The target is the enzyme 2-amino-4-hydroxy-6-hydroxymethyldihydropteridine pyrophosphokinase from Pseudomonadota: MRQVAVSIGSNIDREHNVRTAVRALRTRFDGVSCSPIYRSEAVGFDGPHFFNLVAAFMSELSVLELLAGLREIESRQGRARAGNSFHSRPIDIDLLLFGDEVLYGQGLDVPRGEILDHAHVLKPLSVVLPAGRHPISGESYADLWSQVAAKSTALLEEIELSLE

The starting design was a 65-residue minibinder: SPEEERERIYEKIERLLGPDLPVDREFIENYSVDELETILDVAKEIRDNARRGRGRRYRRYRRRR

The site centered on a target helix bearing nonpolar L64, L67 and A68 between charged E65 and R71. Beside it lay the target's Q106–D109 loop and a charged patch including E74, R89, D92 and D94. The binder laid its third helix across the site, followed by an arginine-rich tail.

Every structure and binding effect described here was computed, not measured. Each trial was compared with the parent sequence, the best design up to that point, and its swaps were kept only if predicted binding improved.

## Trial 1: V23→I

V23, in a binder loop, only grazed target L64. Enlarging it to isoleucine was predicted to impair binding. I23 made fuller contact with L64, but the binder moved, and its R56 lost a salt bridge to target D117. The local gain may have cost a better fit elsewhere.

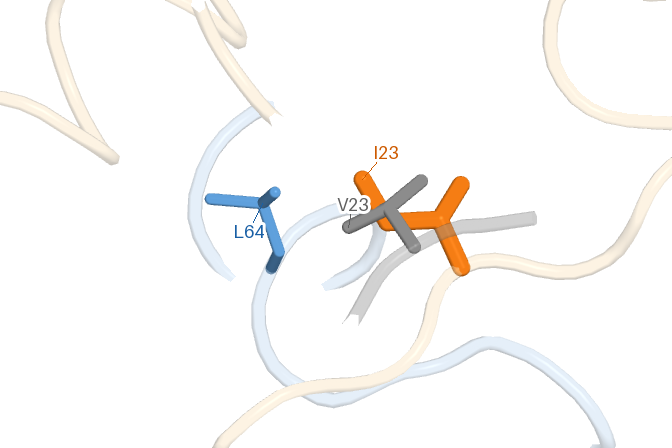
V23→I beside target L64, with the old side chain in gray, the new one in orange and target residues in blue. Throughout, dashed lines are the polar contacts of just the one model drawn; the discussion ignores those that don't recur across predictions.

## Trial 2: L17→F + D41→E + A50→N

The binder's L17 rested against target L64, while D41 brushed target R71 and A50 brushed Q106 and G107. Together, the swaps were predicted to impair binding. F17 left L64, E41 and N50 made only glancing contacts, and binder F27 came away from target E65. Poorer packing along the target helix is a plausible cause.

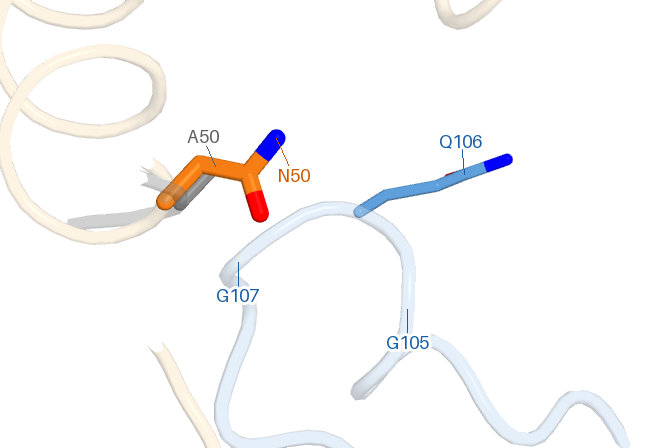
A50→N near target G105, Q106 and G107.

## Trial 3: V42→W

V42, on the binder's third helix, nestled among target L64, L67, A68 and R71. Tryptophan here was predicted to impair binding severely, and the complex could not be modelled reliably. A spot so closely surrounded probably had no room for a large double ring.

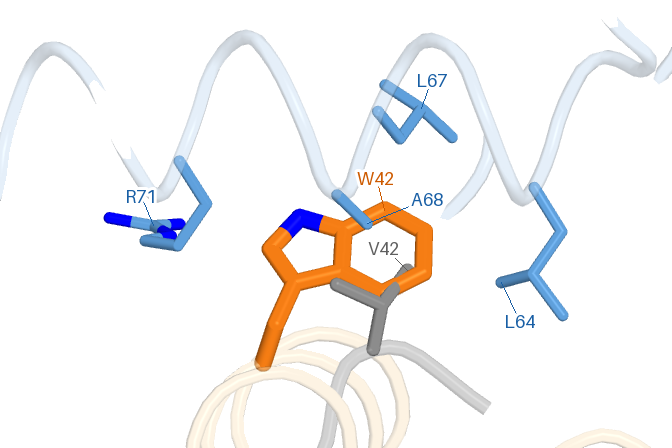
V42→W amid target L64, L67, A68 and R71.

## Trial 4: E45→D + Y58→E + R59→Y

The binder's E45 formed a salt bridge with target R71. In the tail, Y58 had no regular partner, and R59 paired with target D94 and E114 while lying near positively charged R112. Predicted binding was essentially unchanged. D45 kept the bridge to R71, and neither new tail residue engaged the target, suggesting that R59's pairings were dispensable.

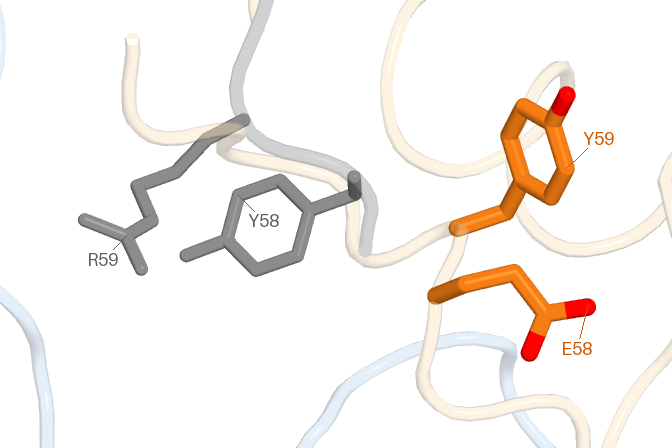
R59→Y and Y58→E, with the old binder overlaid on the new pose and no target residue close enough to draw.

## Trial 5: I39→D

I39, on the binder's third helix, covered target L64 and A68. The swap was predicted to impair binding sharply, leaving no dependable placement for the binder. Aspartate would have to give up water to sit on this nonpolar surface, with no positive partner to compensate.

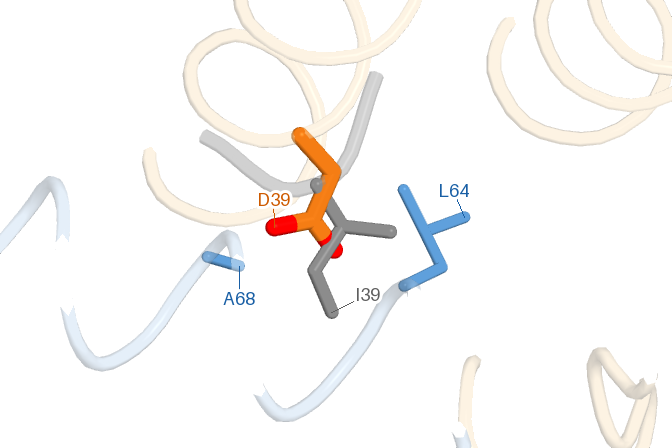
I39→D beside target L64 and A68.

## Trial 6: L17→F + D20→N + Y31→L

Binder L17 touched target L64, D20 skimmed target Q106, and Y31 lay against target E65 and hydrogen-bonded to it. The combination was predicted to impair binding greatly, and no credible complex emerged. Leucine cannot make tyrosine's hydrogen bond, but F17 had also appeared in an earlier setback, so the cause remained uncertain.

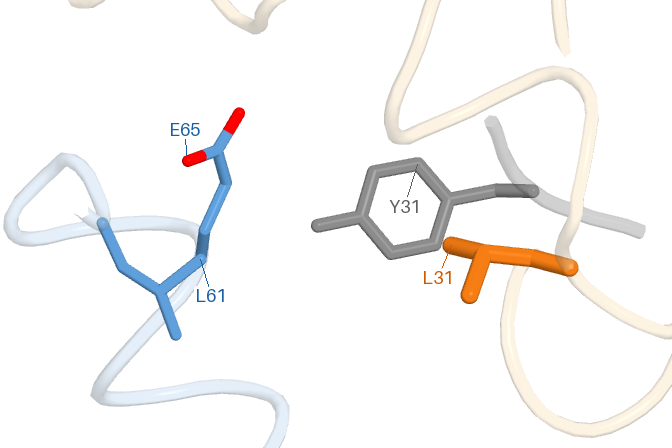
Y31→L near target L61 and E65.

## Trial 7: D20→S + I39→R + R56→E

Binder D20 lightly touched target Q106, and I39 covered target L64 and A68. R56, in the tail, leaned on target D109 and paired with D117. This set was predicted to impair binding. R39 formed salt bridges with target E65 and E72 but left L64, E56 disengaged, and S20 still skimmed Q106. The new charge pairs apparently could not repay the losses.

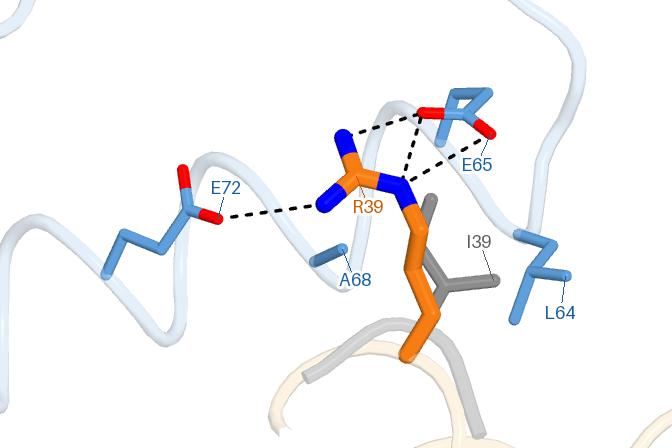
I39→R among target L64, E65, A68 and E72.

## Trial 8: A50→K + R56→Y + Y61→E

Binder A50 brushed target Q106 and G107, R56 engaged target D109 and D117, and Y61 rested on target R89. These swaps were predicted to improve binding, and all three entered the parent sequence.

The binder resettled, with K50 against target Q106 and E61 free of the target. Y56 lay against target L67 and L108, hydrogen-bonded to R71, and made a backbone hydrogen bond with G107. Binder R60 also gained a salt bridge to target E74. Tyrosine's nonpolar ring and polar tip seem suited to this mixed surface, though no swap was tested alone.

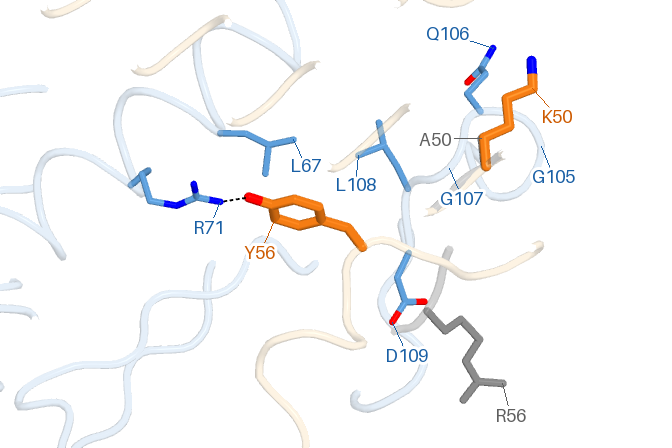
R56→Y and A50→K near target L67, R71 and G105–D109, with the old binder overlaid on the new pose.

## Trial 9: E45→R + R60→Q + R64→K

Binder E45 paired with target R71. R60 paired with target E74 and D94, close to the positive R71 and R89, while binder R64 had no consistent contact. The prediction was a large impairment of binding, with no trustworthy structure. R45 would face a like charge and Q60 cannot form salt bridges, so either could have contributed.

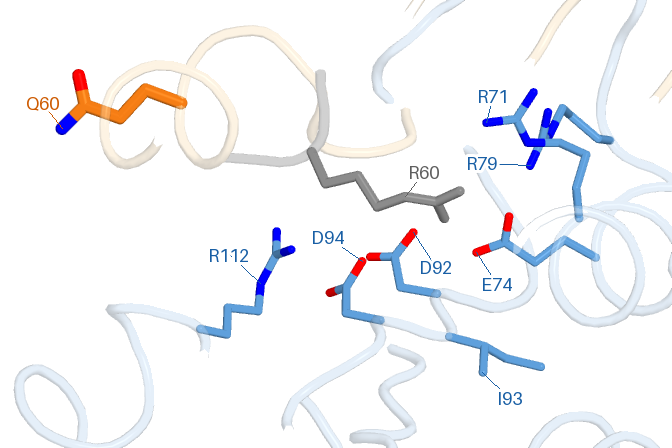
R60→Q near target R71, E74, D92 and D94, with the variant overlaid on the parent's pose.

## Trial 10: L21→H + G55→N + R60→F

Binder L21 lay against target Q106, G55 skimmed the target's G107–D109 stretch, and R60 paired with target E74 and D94. The swaps were predicted to impair binding. H21 hydrogen-bonded to the Q106 backbone, but N55 and F60 found no partners, and binder Y56 lost its hold on target L67, R71 and G107. The rearranged tail may have been responsible.

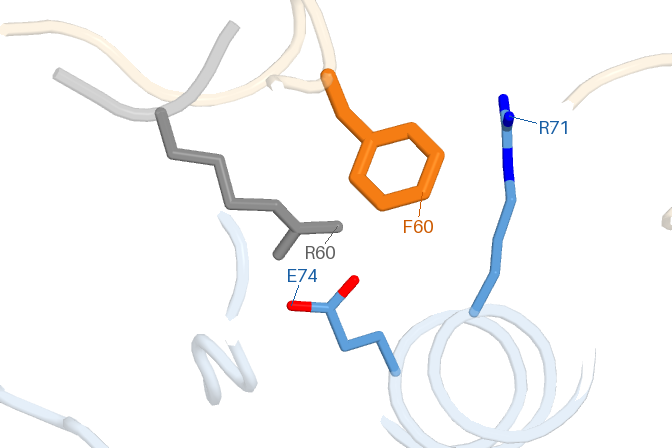
R60→F near target R71 and E74, with the old binder overlaid on the new pose.

## Trial 11: V23→L

Binder V23 still only grazed target L64. Leucine left predicted binding about the same. L23 settled against target E65 and binder R57 paired with target D117, while K50 and Y56 lost contacts. Gains and losses may have cancelled. Isoleucine had fared worse here, though in a different parent sequence.

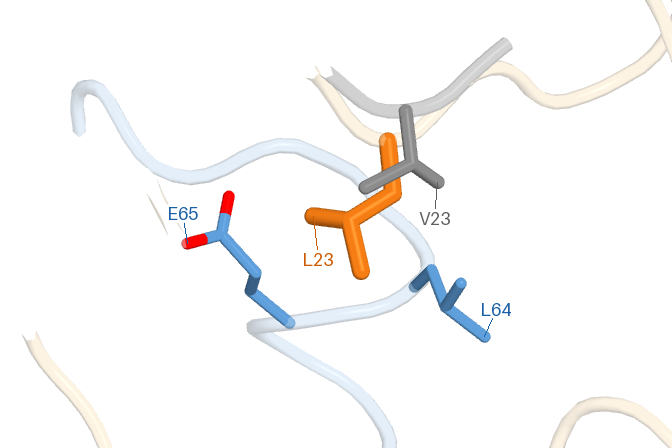
V23→L beside target L64 and E65.

## Trial 12: R59→E

Binder R59 now sat near the like charges of target R71 and R89. Reversing its charge had no appreciable effect on predicted binding. E59 did not pair with either arginine, and binder Y56 lost its hydrogen bonds to the target. As in trial 4, position 59 seemed to matter little.

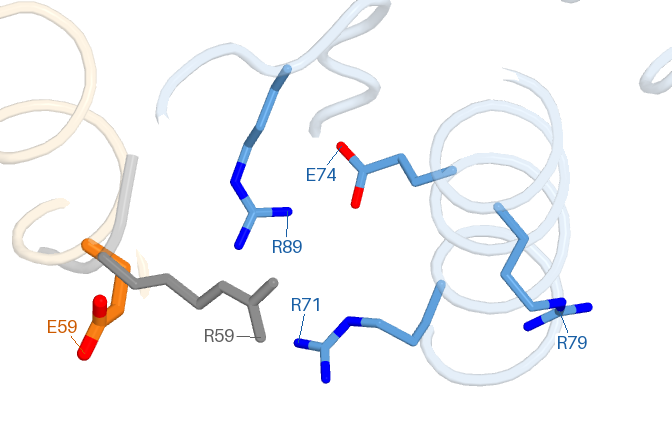
R59→E near target R71, E74, R79 and R89.

## Trial 13: R63→S

Near the binder's end, R63 paired with target D92 and hydrogen-bonded to the backbone of target R89, despite their like charges. Predicted binding hardly moved with serine, although S63 kept none of these contacts. Interactions from a presumably flexible tail can be worth less than they look.

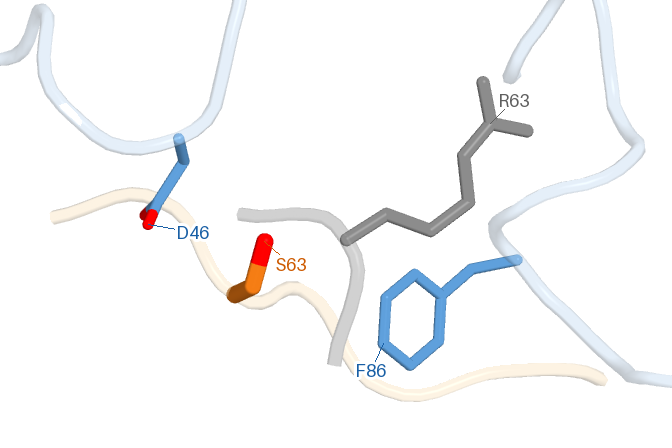
R63→S near target D46 and F86, with the old binder overlaid on the new pose.

## Trial 14: Y31→Q + E45→Y + R60→K

Binder Y31 hydrogen-bonded to target E65, E45 paired with target R71, and R60 paired with target E74 and D94. Replacing them was predicted to impair binding heavily, and the binder's position became too uncertain to interpret. Lysine preserved the charge at 60, which points tentatively to the lost ring at 31 or acid at 45.

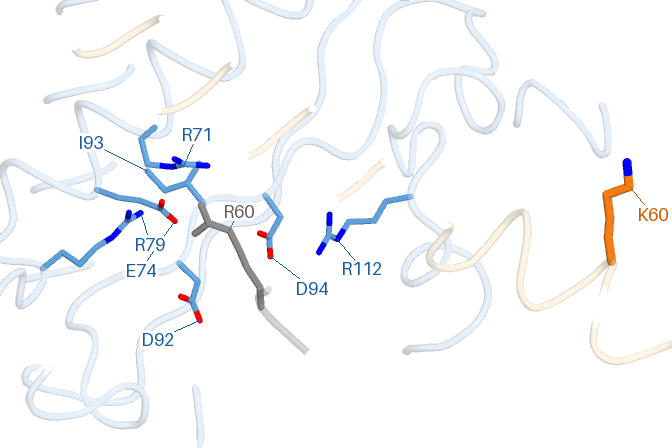
R60→K near target R71, E74, D92 and D94, with the variant overlaid on the parent's pose.

## Trial 15: G18→E

G18, in the loop after the binder's first helix, made no lasting contact with the target. Glutamate was predicted to improve binding and joined the parent sequence.

E18 did not engage the target either, but its neighbors did: D20 settled against target Q106, P22 against S62, and V23 against E65. Replacing a flexible glycine may have steadied the loop in a useful shape.

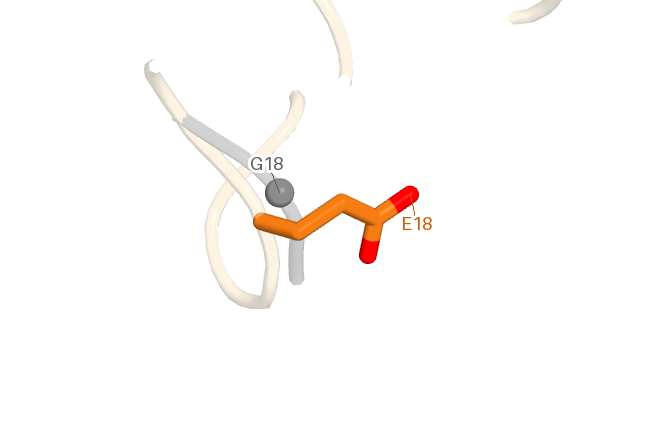
G18→E, with no target residue close enough to draw.

## Trial 16: V23→I + R57→E + R62→L

In the new parent sequence, V23 touched target E65 and R57 paired with target D109. R62 lay against target R89 and D92 and formed salt bridges with E74 and D94. The swaps were predicted to impair binding substantially. E57 and L62 disengaged, I23 merely grazed target L64, and binder D20 and P22 lost their contacts. The damage could have come from the loop, the tail or both.

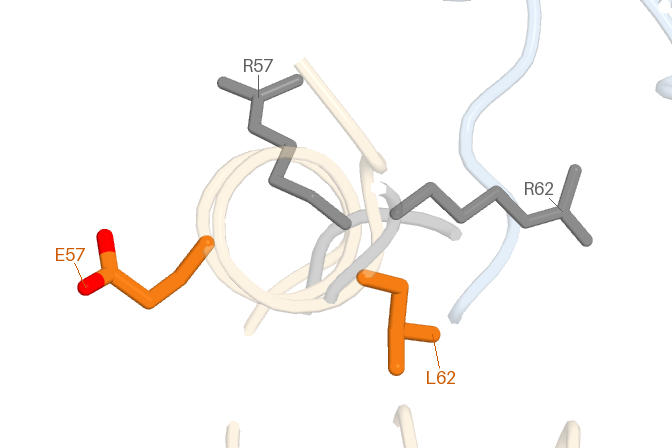
R62→L and R57→E, with no target residue close enough to draw.

## Trial 17: I39→A

Binder I39 still covered target L64 and A68. Trimming it to alanine was predicted to impair binding. A39 scarcely reached either residue, the binder shifted, and its V42 slipped off A68. Taken with the aspartate and arginine variants, this suggested that the position needs both nonpolar character and bulk.

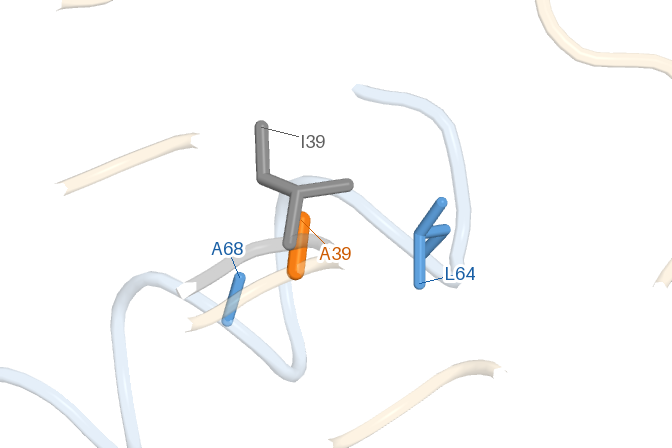
I39→A beside target L64 and A68.

## Trial 18: L21→N

The binder's loop residue L21 no longer touched the target consistently. Asparagine was predicted to impair binding by a wide margin. N21 also stayed clear, and neighboring D20 lost its contact with target Q106. The contacts do not explain so large an effect, though leucine may have supported the binder's own fold.

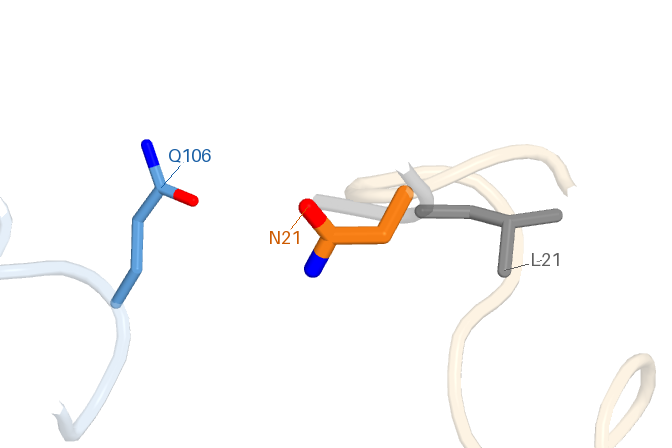
L21→N near target Q106.

## Trial 19: F27→K

F27, on the binder's second helix, lay against target E65. Lysine was predicted to impair binding strongly. K27 formed a salt bridge with E65, touched target L61 and S62, and hydrogen-bonded to the backbone of target E60. However, the binder shifted, and its D20, P22 and V23 lost their contacts. The ring had probably helped position that loop in a way lysine could not.

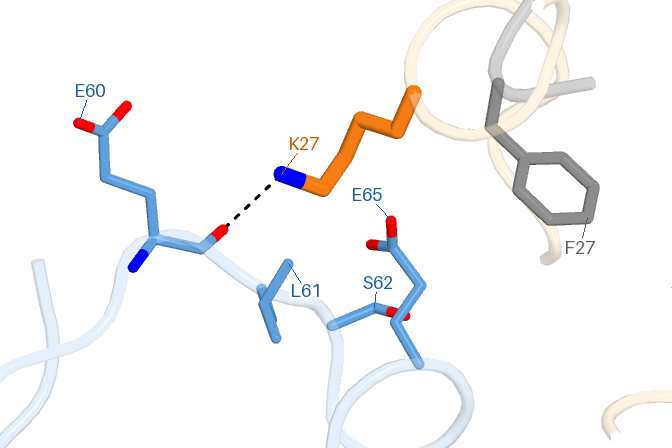
F27→K among target E60, L61, S62 and E65.

## What this target wants

The best design came from trial 15 and carried G18→E + A50→K + R56→Y + Y61→E: SPEEERERIYEKIERLLEPDLPVDREFIENYSVDELETILDVAKEIRDNKRRGRGYRYRRERRRR

Its interface was modelled with confidence, and it was predicted to bind far better than the starting design.

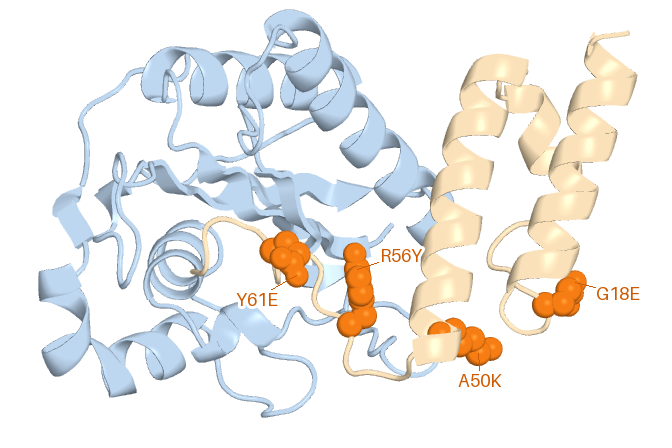
The final complex, with the target in pale blue, the binder in pale orange and side chains changed from the start as orange spheres.

The predictions favored a closely fitted nonpolar center, with binder L17, I39 and V42 over the target's L64–A68 surface and I46 against target L108. Position 39 needed hydrophobic bulk, and position 42 did far better with compact valine than with tryptophan.

Around that center, they favored keeping aromatic F27 and Y31 beside target E65 and an acid at binder position 45 facing target R71, although 31 and 45 were never changed alone. In the binder's first loop, glutamate at 18 and leucine at 21 mattered without direct target contact.

The tail's role was less certain. Y56 arrived with an improvement but was not among the final contacts, where R57 paired with target D109 and R62 with target E74 and D94. Positions 59 and 63 tolerated change.

The predictions argued against charging or shrinking position 39, crowding position 42, putting polar residues at 21, and trading the ring at 27 for a salt bridge. An added contact often failed to help when the rest of the binder moved to accommodate it.